The binder covered a largely hydrophobic patch on an HTH crp-type domain-containing protein from Listeria cornellensis. Aromatic and aliphatic side chains from the target's helices lined this surface, alongside a loop and a rim of basic and polar residues. The structures described here were predictions, and every change in binding came from a computer's assessment of those modelled interfaces, with nothing measured at the bench.

The target sequence was: MNATQKKIVAMREGNVGKVEILLKAIATWFGETTNYEGFTRIPRGFTRKVLANYMGISHTTLSTTLNELVHADLIFIQNQRLHILMN

The starting design, a 66-residue minibinder, was: MSVEEEIREMRRELFRMLREIDRMLREAGLEGKGLDEFENPEIDAFADRIHELAVEFFAKVRAASQ

Predicted complex (target, then binder):
Amino acid sequence: MNATQKKIVAMREGNVGKVEILLKAIATWFGETTNYEGFTRIPRGFTRKVLANYMGISHTTLSTTLNELVHADLIFIQNQRLHILMN
Amino acid sequence: MSVEEEIREMRRELFRMLREIDRMLREAGLEGKGLDEFENPEIDAFADRIHELAVEFFAKVRAASQ
Repeated sequence: MNATQKKIVAMREGNVGKVEILLKAIATWFGETTNYEGFTRIPRGFTRKVLANYMGISHTTLSTTLNELVHADLIFIQNQRLHILMN
Repeated sequence: MSVEEEIREMRRELFRMLREIDRMLREAGLEGKGLDEFENPEIDAFADRIHELAVEFFAKVRAASQ
């Protein structure tokens, strides 16, 4: 992997970690109880637009970052609702 | 007012706004859609207000934990 590829990977890994931290913070203070063991639902008002603005990233970059978190089984999306693993 | 009381007040206000945006979505017939799936100026503006208060809230929480 060349230096340019390493820089791109590092930036994406940074966003993944930051978005996970943000979602856990939102879930801690405002999360909704669910029937999905270990998962807390993110309130509707914390939209993808709000999250992208908070992170200072594009909507496309946020979508990619959220897909990375889904692939890692740290979040899932159902009916347009974000659910994050808290434990 | 203490820092802890300020945080509680801001959390209460955010909860109120989160309930309000749910009501706005329901009344507009947009419940069950992601907010990025439609354009509604009033709902979008309200979501911007939620964002602004959330930035302030989490900044206050971080400062209090130092």

Two binder helices lay across the patch. From the first, Ile7, Arg11, Leu14 and Phe15 gathered around the target's Trp29 and Phe30, while Leu18, Ile21 and Asp22 met the target loop running from Pro43 to Phe46. From the second, His51, Val55, Phe57, Phe58 and Val61 spanned the surface between the target's Tyr54 and Trp29. Each round was compared with the parent, the best design up to that point.

Round 1 combined p.Ala47Gly and p.Ala54Gln in the second helix, and predicted affinity decreased sharply. In the parent, Ala47 had only brushed the target's Val50, and Ala54 its Phe46 and Tyr54. The variant had no reliable pose from which to read new contacts. Glycine may have loosened the helix, or glutamine may have put an amide among aromatic rings, but the two effects could not be separated.

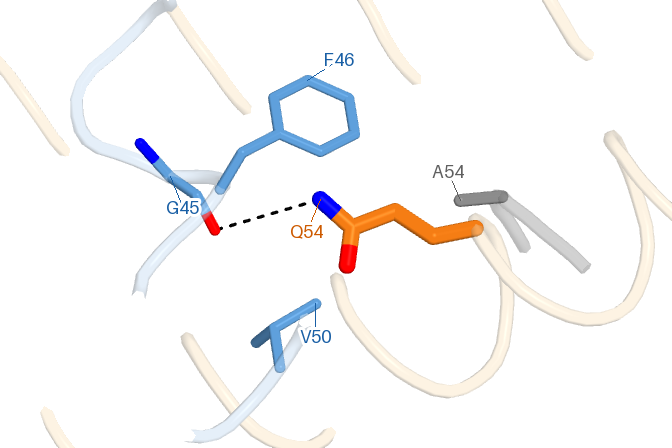
The p.Ala54Gln site near the target's Gly45, Phe46 and Val50, with the old side chain gray, the new one orange and target residues blue. The close-ups each come from a single predicted structure, whose polar contacts are dashed; the text counts only contacts that most of the models share.

With p.Ala47Ile and p.Phe58Tyr, round 2 was predicted to bind far more weakly, again without a dependable complex. The binder's Phe58 had rested against the target's Ala25, Ile26, Trp29, Phe30 and Tyr54, where an added hydroxyl might have been hard to accommodate. Isoleucine also brought bulk close to the target's Val50, so either edit could have been responsible.

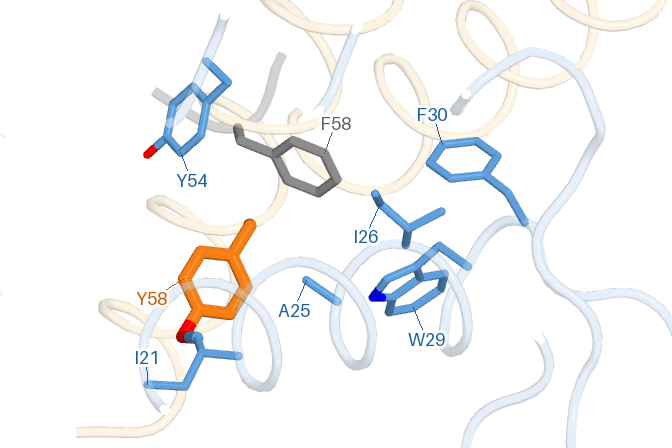
The p.Phe58Tyr edit beside the target's Ile21, Ala25, Ile26, Trp29, Phe30 and Tyr54.

Round 3 made p.Leu18Ile in the first helix, which decreased predicted affinity. Leucine had packed against the target's Phe30, Pro43, Gly45 and Phe46. Isoleucine kept the others but lost Gly45, and the binder's Ile7 came away from Trp29. The two side chains are isomers, so moving the branch closer to the backbone probably spoiled the fit to the loop.

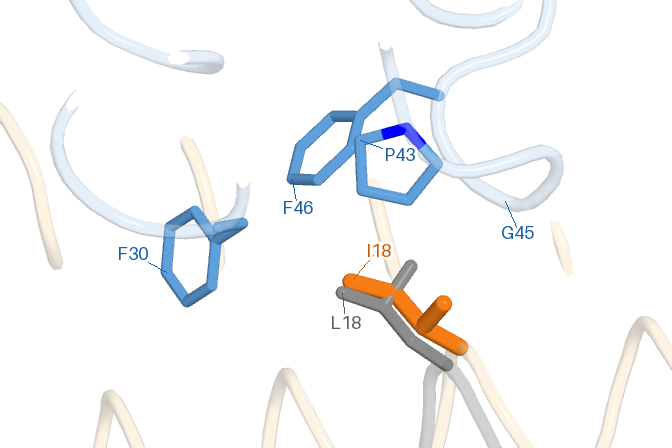
The p.Leu18Ile edit with the target's Phe30, Pro43, Gly45 and Phe46.

In round 4, p.Ile50Tyr and p.Phe58Ala, both in the second helix, brought a large decrease in predicted affinity. No trustworthy pose emerged. Alanine would have left the space under the Phe58 ring empty, while tyrosine placed a large ring where Ile50 had just grazed the target's Gly45. Either was a plausible cause.

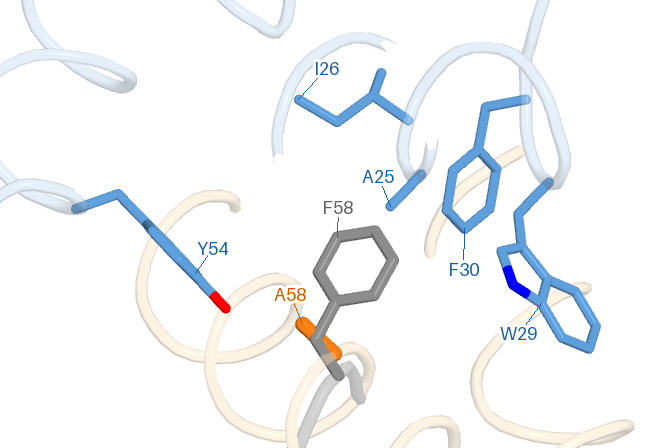
The p.Phe58Ala edit, laid onto the parent's pose, with the target's Ala25, Ile26, Trp29, Phe30 and Tyr54.

The round 5 variant, carrying p.Arg11Gln and p.Phe58Leu, was predicted to bind more weakly. Gln11 preserved arginine's hydrogen bond to the backbone of the target's Trp29 and its packing on that residue, but no longer reached Phe30. Leu58 made only glancing contact where phenylalanine had packed firmly, and the binder's Ile7 lost Trp29. Both smaller side chains thinned the hydrophobic contact, leaving their shares of the loss uncertain.

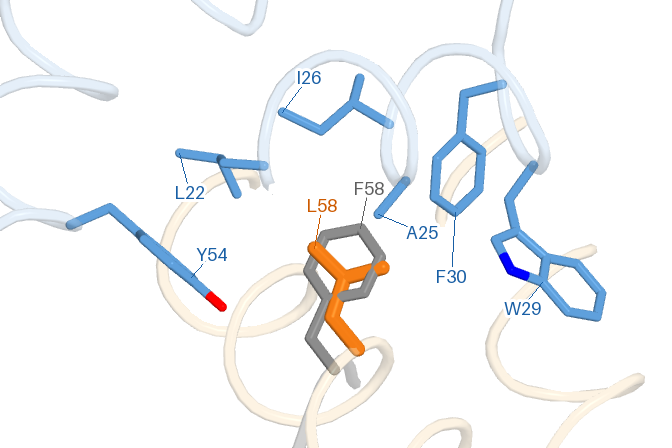
The p.Phe58Leu edit among the target's Leu22, Ala25, Ile26, Trp29, Phe30 and Tyr54.

Round 6 paired p.Ala47Ser with p.Asp48Glu, and predicted affinity was essentially unchanged. The original second-helix residues had hardly engaged the target. Ser47 now hydrogen-bonded to the target's Thr47 and Glu48 to its Asn53, while the binder's Asp44 gained a salt bridge to Lys49. Polar bonds at a rim compete with water, which may explain why they added so little. The parent was kept.

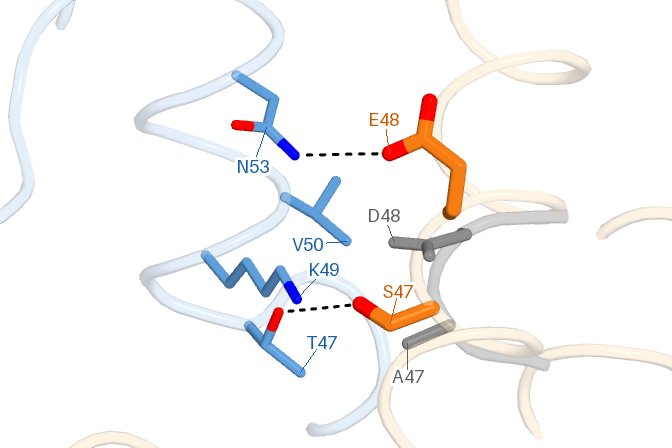
The p.Ala47Ser and p.Asp48Glu edits beside the target's Thr47, Lys49, Val50 and Asn53.

For p.Phe58Gln alone, in round 7, predicted affinity fell steeply. The model could not place the binder with confidence. With no accompanying edit, the loss belonged to this position, and a flexible polar amide was presumably a poor replacement for a ring enclosed by hydrophobic target residues.

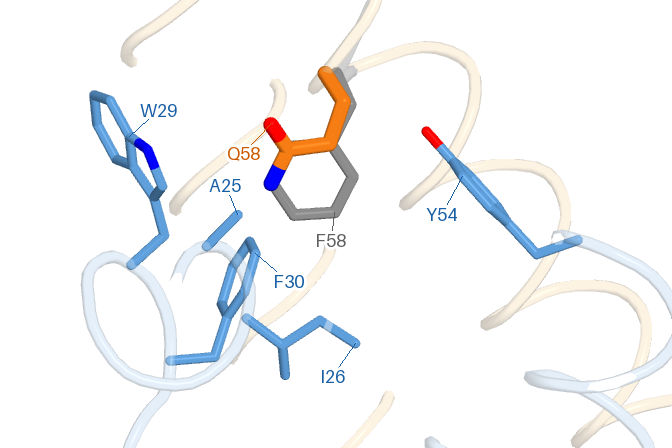
The p.Phe58Gln edit, laid onto the parent's pose, with the target's Ala25, Ile26, Trp29, Phe30 and Tyr54.

Round 8 introduced p.Phe58Trp, and this design was predicted to bind much more weakly. Its pose was also too uncertain to interpret. Aromatic character was evidently not enough, and the larger indole probably overfilled the site. Taken with the other substitutions, this suggested a pocket matched to phenylalanine in size, shape and polarity.

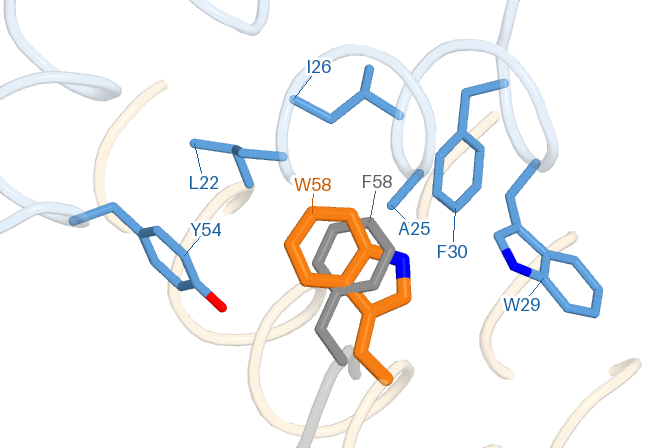
The p.Phe58Trp edit with the target's Leu22, Ala25, Ile26, Trp29, Phe30 and Tyr54.

In round 9, p.Asp44Ile left predicted affinity about where it had been. Aspartate and isoleucine alike merely skimmed the target's Lys49. This second-helix position seemed too peripheral for its charge to matter much, and the edit was not retained.

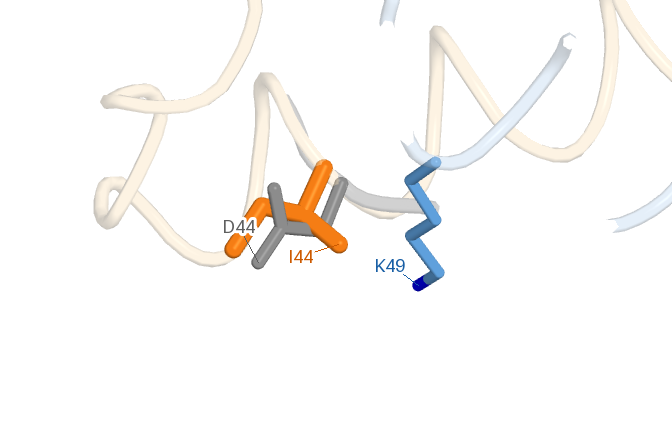
The p.Asp44Ile edit near the target's Lys49.

Round 10 brought together p.Leu25Tyr and p.Ala47Ser, and predicted affinity increased. Leu25, in the first helix, had scarcely reached the target's Arg44, whereas tyrosine packed against it, a pairing that suits an aromatic face and arginine's long, flat-ended side chain. Ser47 only brushed the target's Thr47, Lys49 and Val50, without its earlier hydrogen bond. The contacts pointed toward tyrosine, but neither edit was tested alone. Both passed into the new parent.

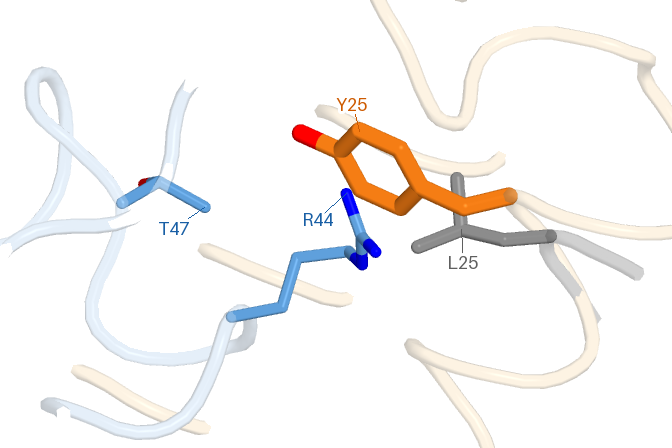
The p.Leu25Tyr edit beside the target's Arg44 and Thr47.

With p.Ala54Leu in round 11, the binder was predicted to bind more tightly. Alanine had made only light contact with the target's Phe46 and Tyr54, and leucine packed against both, apparently filling spare hydrophobic space. The neighbors adjusted too: the binder's Ile50 gained the target's Phe46, Arg62 hydrogen-bonded to the target's Tyr54, and Phe58 traded Trp29 for Leu22. This design became the parent.

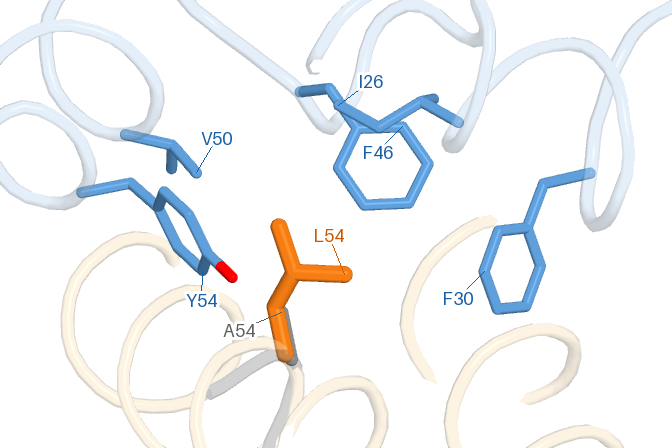
The p.Ala54Leu edit among the target's Ile26, Phe30, Phe46, Val50 and Tyr54.

Round 12 combined p.Asp48Glu with the reversion p.Leu54Ala, and predicted affinity decreased. Alanine gave up the aromatic packing, and the new contacts of the binder's Ile50 and Arg62 vanished as Phe58 moved from the target's Leu22 back to Trp29 and Phe30. This mirrored round 11. However, Glu48 also lost the salt bridge that Asp48 made to the target's Lys49 in this parent, so it may have contributed.

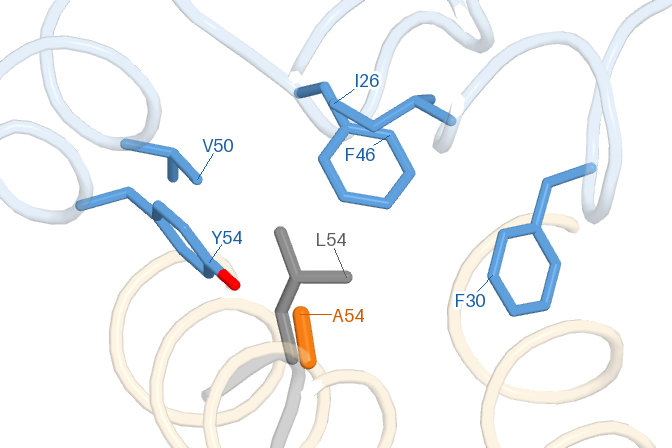
The p.Leu54Ala edit with the target's Ile26, Phe30, Phe46, Val50 and Tyr54.

Round 13, p.Leu54Met, made no appreciable difference to predicted affinity. Methionine retained the target's Phe46 and Tyr54 and extended to Leu22 and Ile26. Meanwhile the binder's Ile50 lost Gly45 and Phe46, and Phe58 exchanged Leu22 for Trp29. The gains and losses seemed to cancel, suggesting that either hydrophobic side chain could fill the space. Leucine stayed.

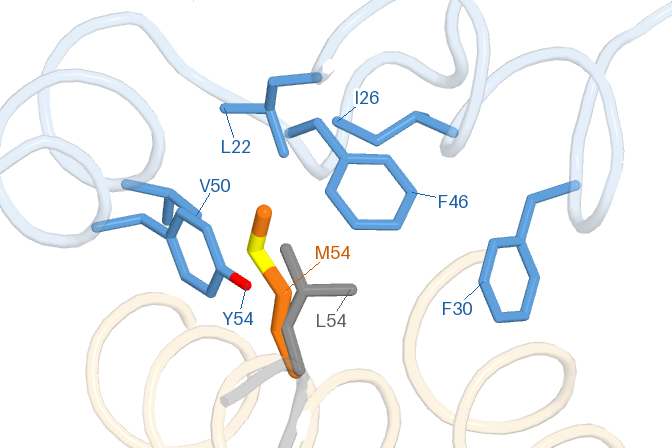
The p.Leu54Met edit among the target's Leu22, Ile26, Phe30, Phe46, Val50 and Tyr54.

In round 14, p.Leu18Phe gave a design predicted to bind more weakly. Like isoleucine, phenylalanine kept the target's Phe30, Pro43 and Phe46 but lost Gly45. The binder's Ile21 and Ile50 also left Gly45, and the salt bridge from Asp48 to the target's Lys49 broke. The binder's loop residue Leu35 gained backbone hydrogen bonds to the target's Arg48 and Gln80 and packing on Ile77, without making up the loss. Having no side chain, glycine lets a partner approach closely, and leucine appeared to fit there best.

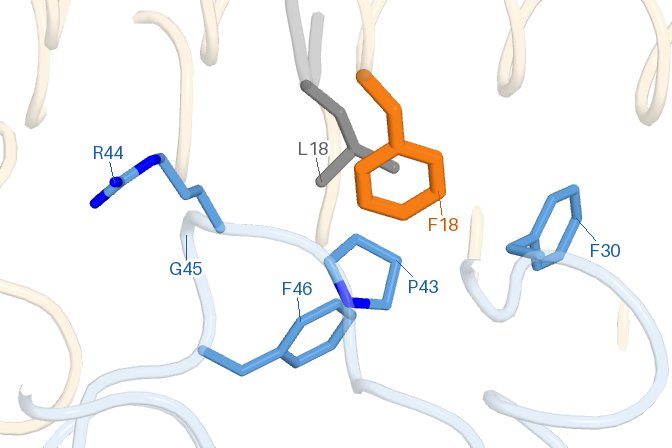
The p.Leu18Phe edit with the target's Phe30, Pro43, Arg44, Gly45 and Phe46.

Predicted affinity held steady with p.Phe15Leu in round 15. Leucine packed against the target's Phe30 as phenylalanine had, although the binder's Ile21 slipped off Gly45. A hydrophobic side chain without a ring seemed sufficient at this first-helix position, and the parent remained.

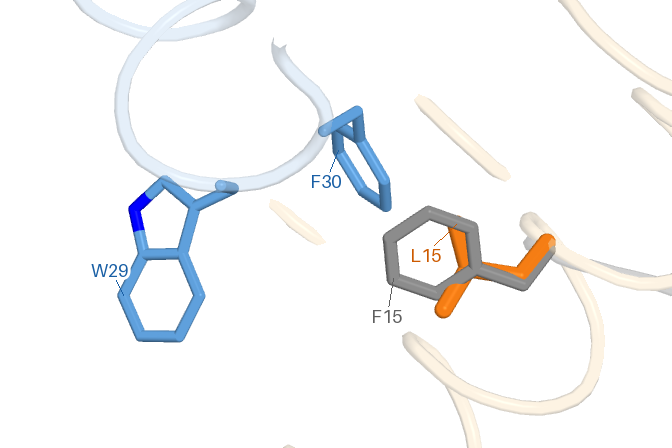
The p.Phe15Leu edit beside the target's Trp29 and Phe30.

Round 16 made p.Glu37Asp in the binder's loop, with little effect on predicted affinity. Glutamate had grazed the target's Gln80, while aspartate formed a salt bridge with Arg48, and the binder's Leu35 gained packing on Ile77 and Gln80. These added contacts did not explain the flat result, and the edit was left behind.

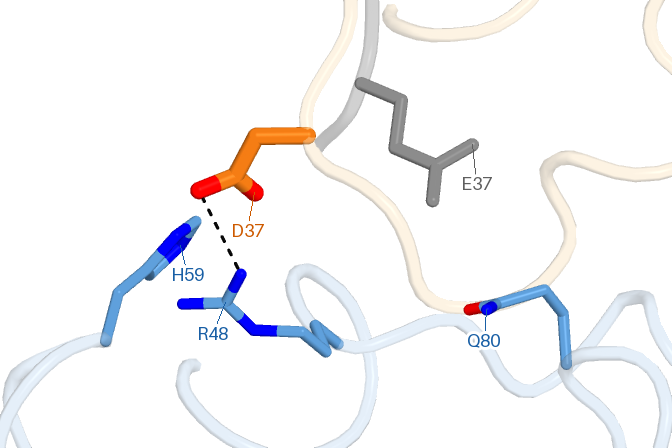
The p.Glu37Asp edit near the target's Arg48, His59 and Gln80.

The best design overall came from round 11 and carried p.Leu25Tyr, p.Ala47Ser and p.Ala54Leu. It had a confidently modelled interface and was predicted to bind far more tightly than the starting design.

Its sequence was: MSVEEEIREMRRELFRMLREIDRMYREAGLEGKGLDEFENPEIDAFSDRIHELLVEFFAKVRAASQ

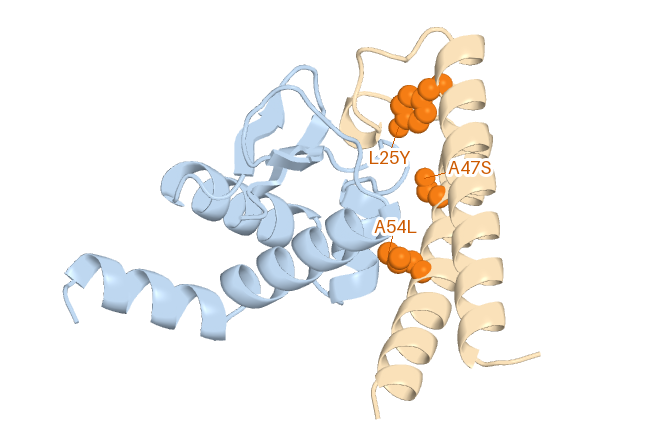
The whole final complex, with the target pale blue, the binder pale orange and the side chains that differ from the start as orange spheres.

For this target, the predictions favored a closely fitted hydrophobic core. The binder needed phenylalanine at 58 against the target's Leu22, Ala25, Ile26 and Tyr54, leucine at 18 against the Gly45 loop, and leucine or methionine at 54 against Phe46 and Tyr54. Around these, the binder's Arg11, Phe57 and either phenylalanine or leucine at 15 covered the target's Phe30 and its surroundings. Tyrosine at 25 against the target's Arg44 was favored in combination with Ser47.

Extra polar bonds from binder positions 37, 44, 47 and 48 brought no clear predicted gain by themselves. The changes to avoid were a polar or larger residue at 58, and probably a smaller one too, a β-branched or aromatic residue at 18, and a side chain at 54 too short to pack against the target's aromatic rings.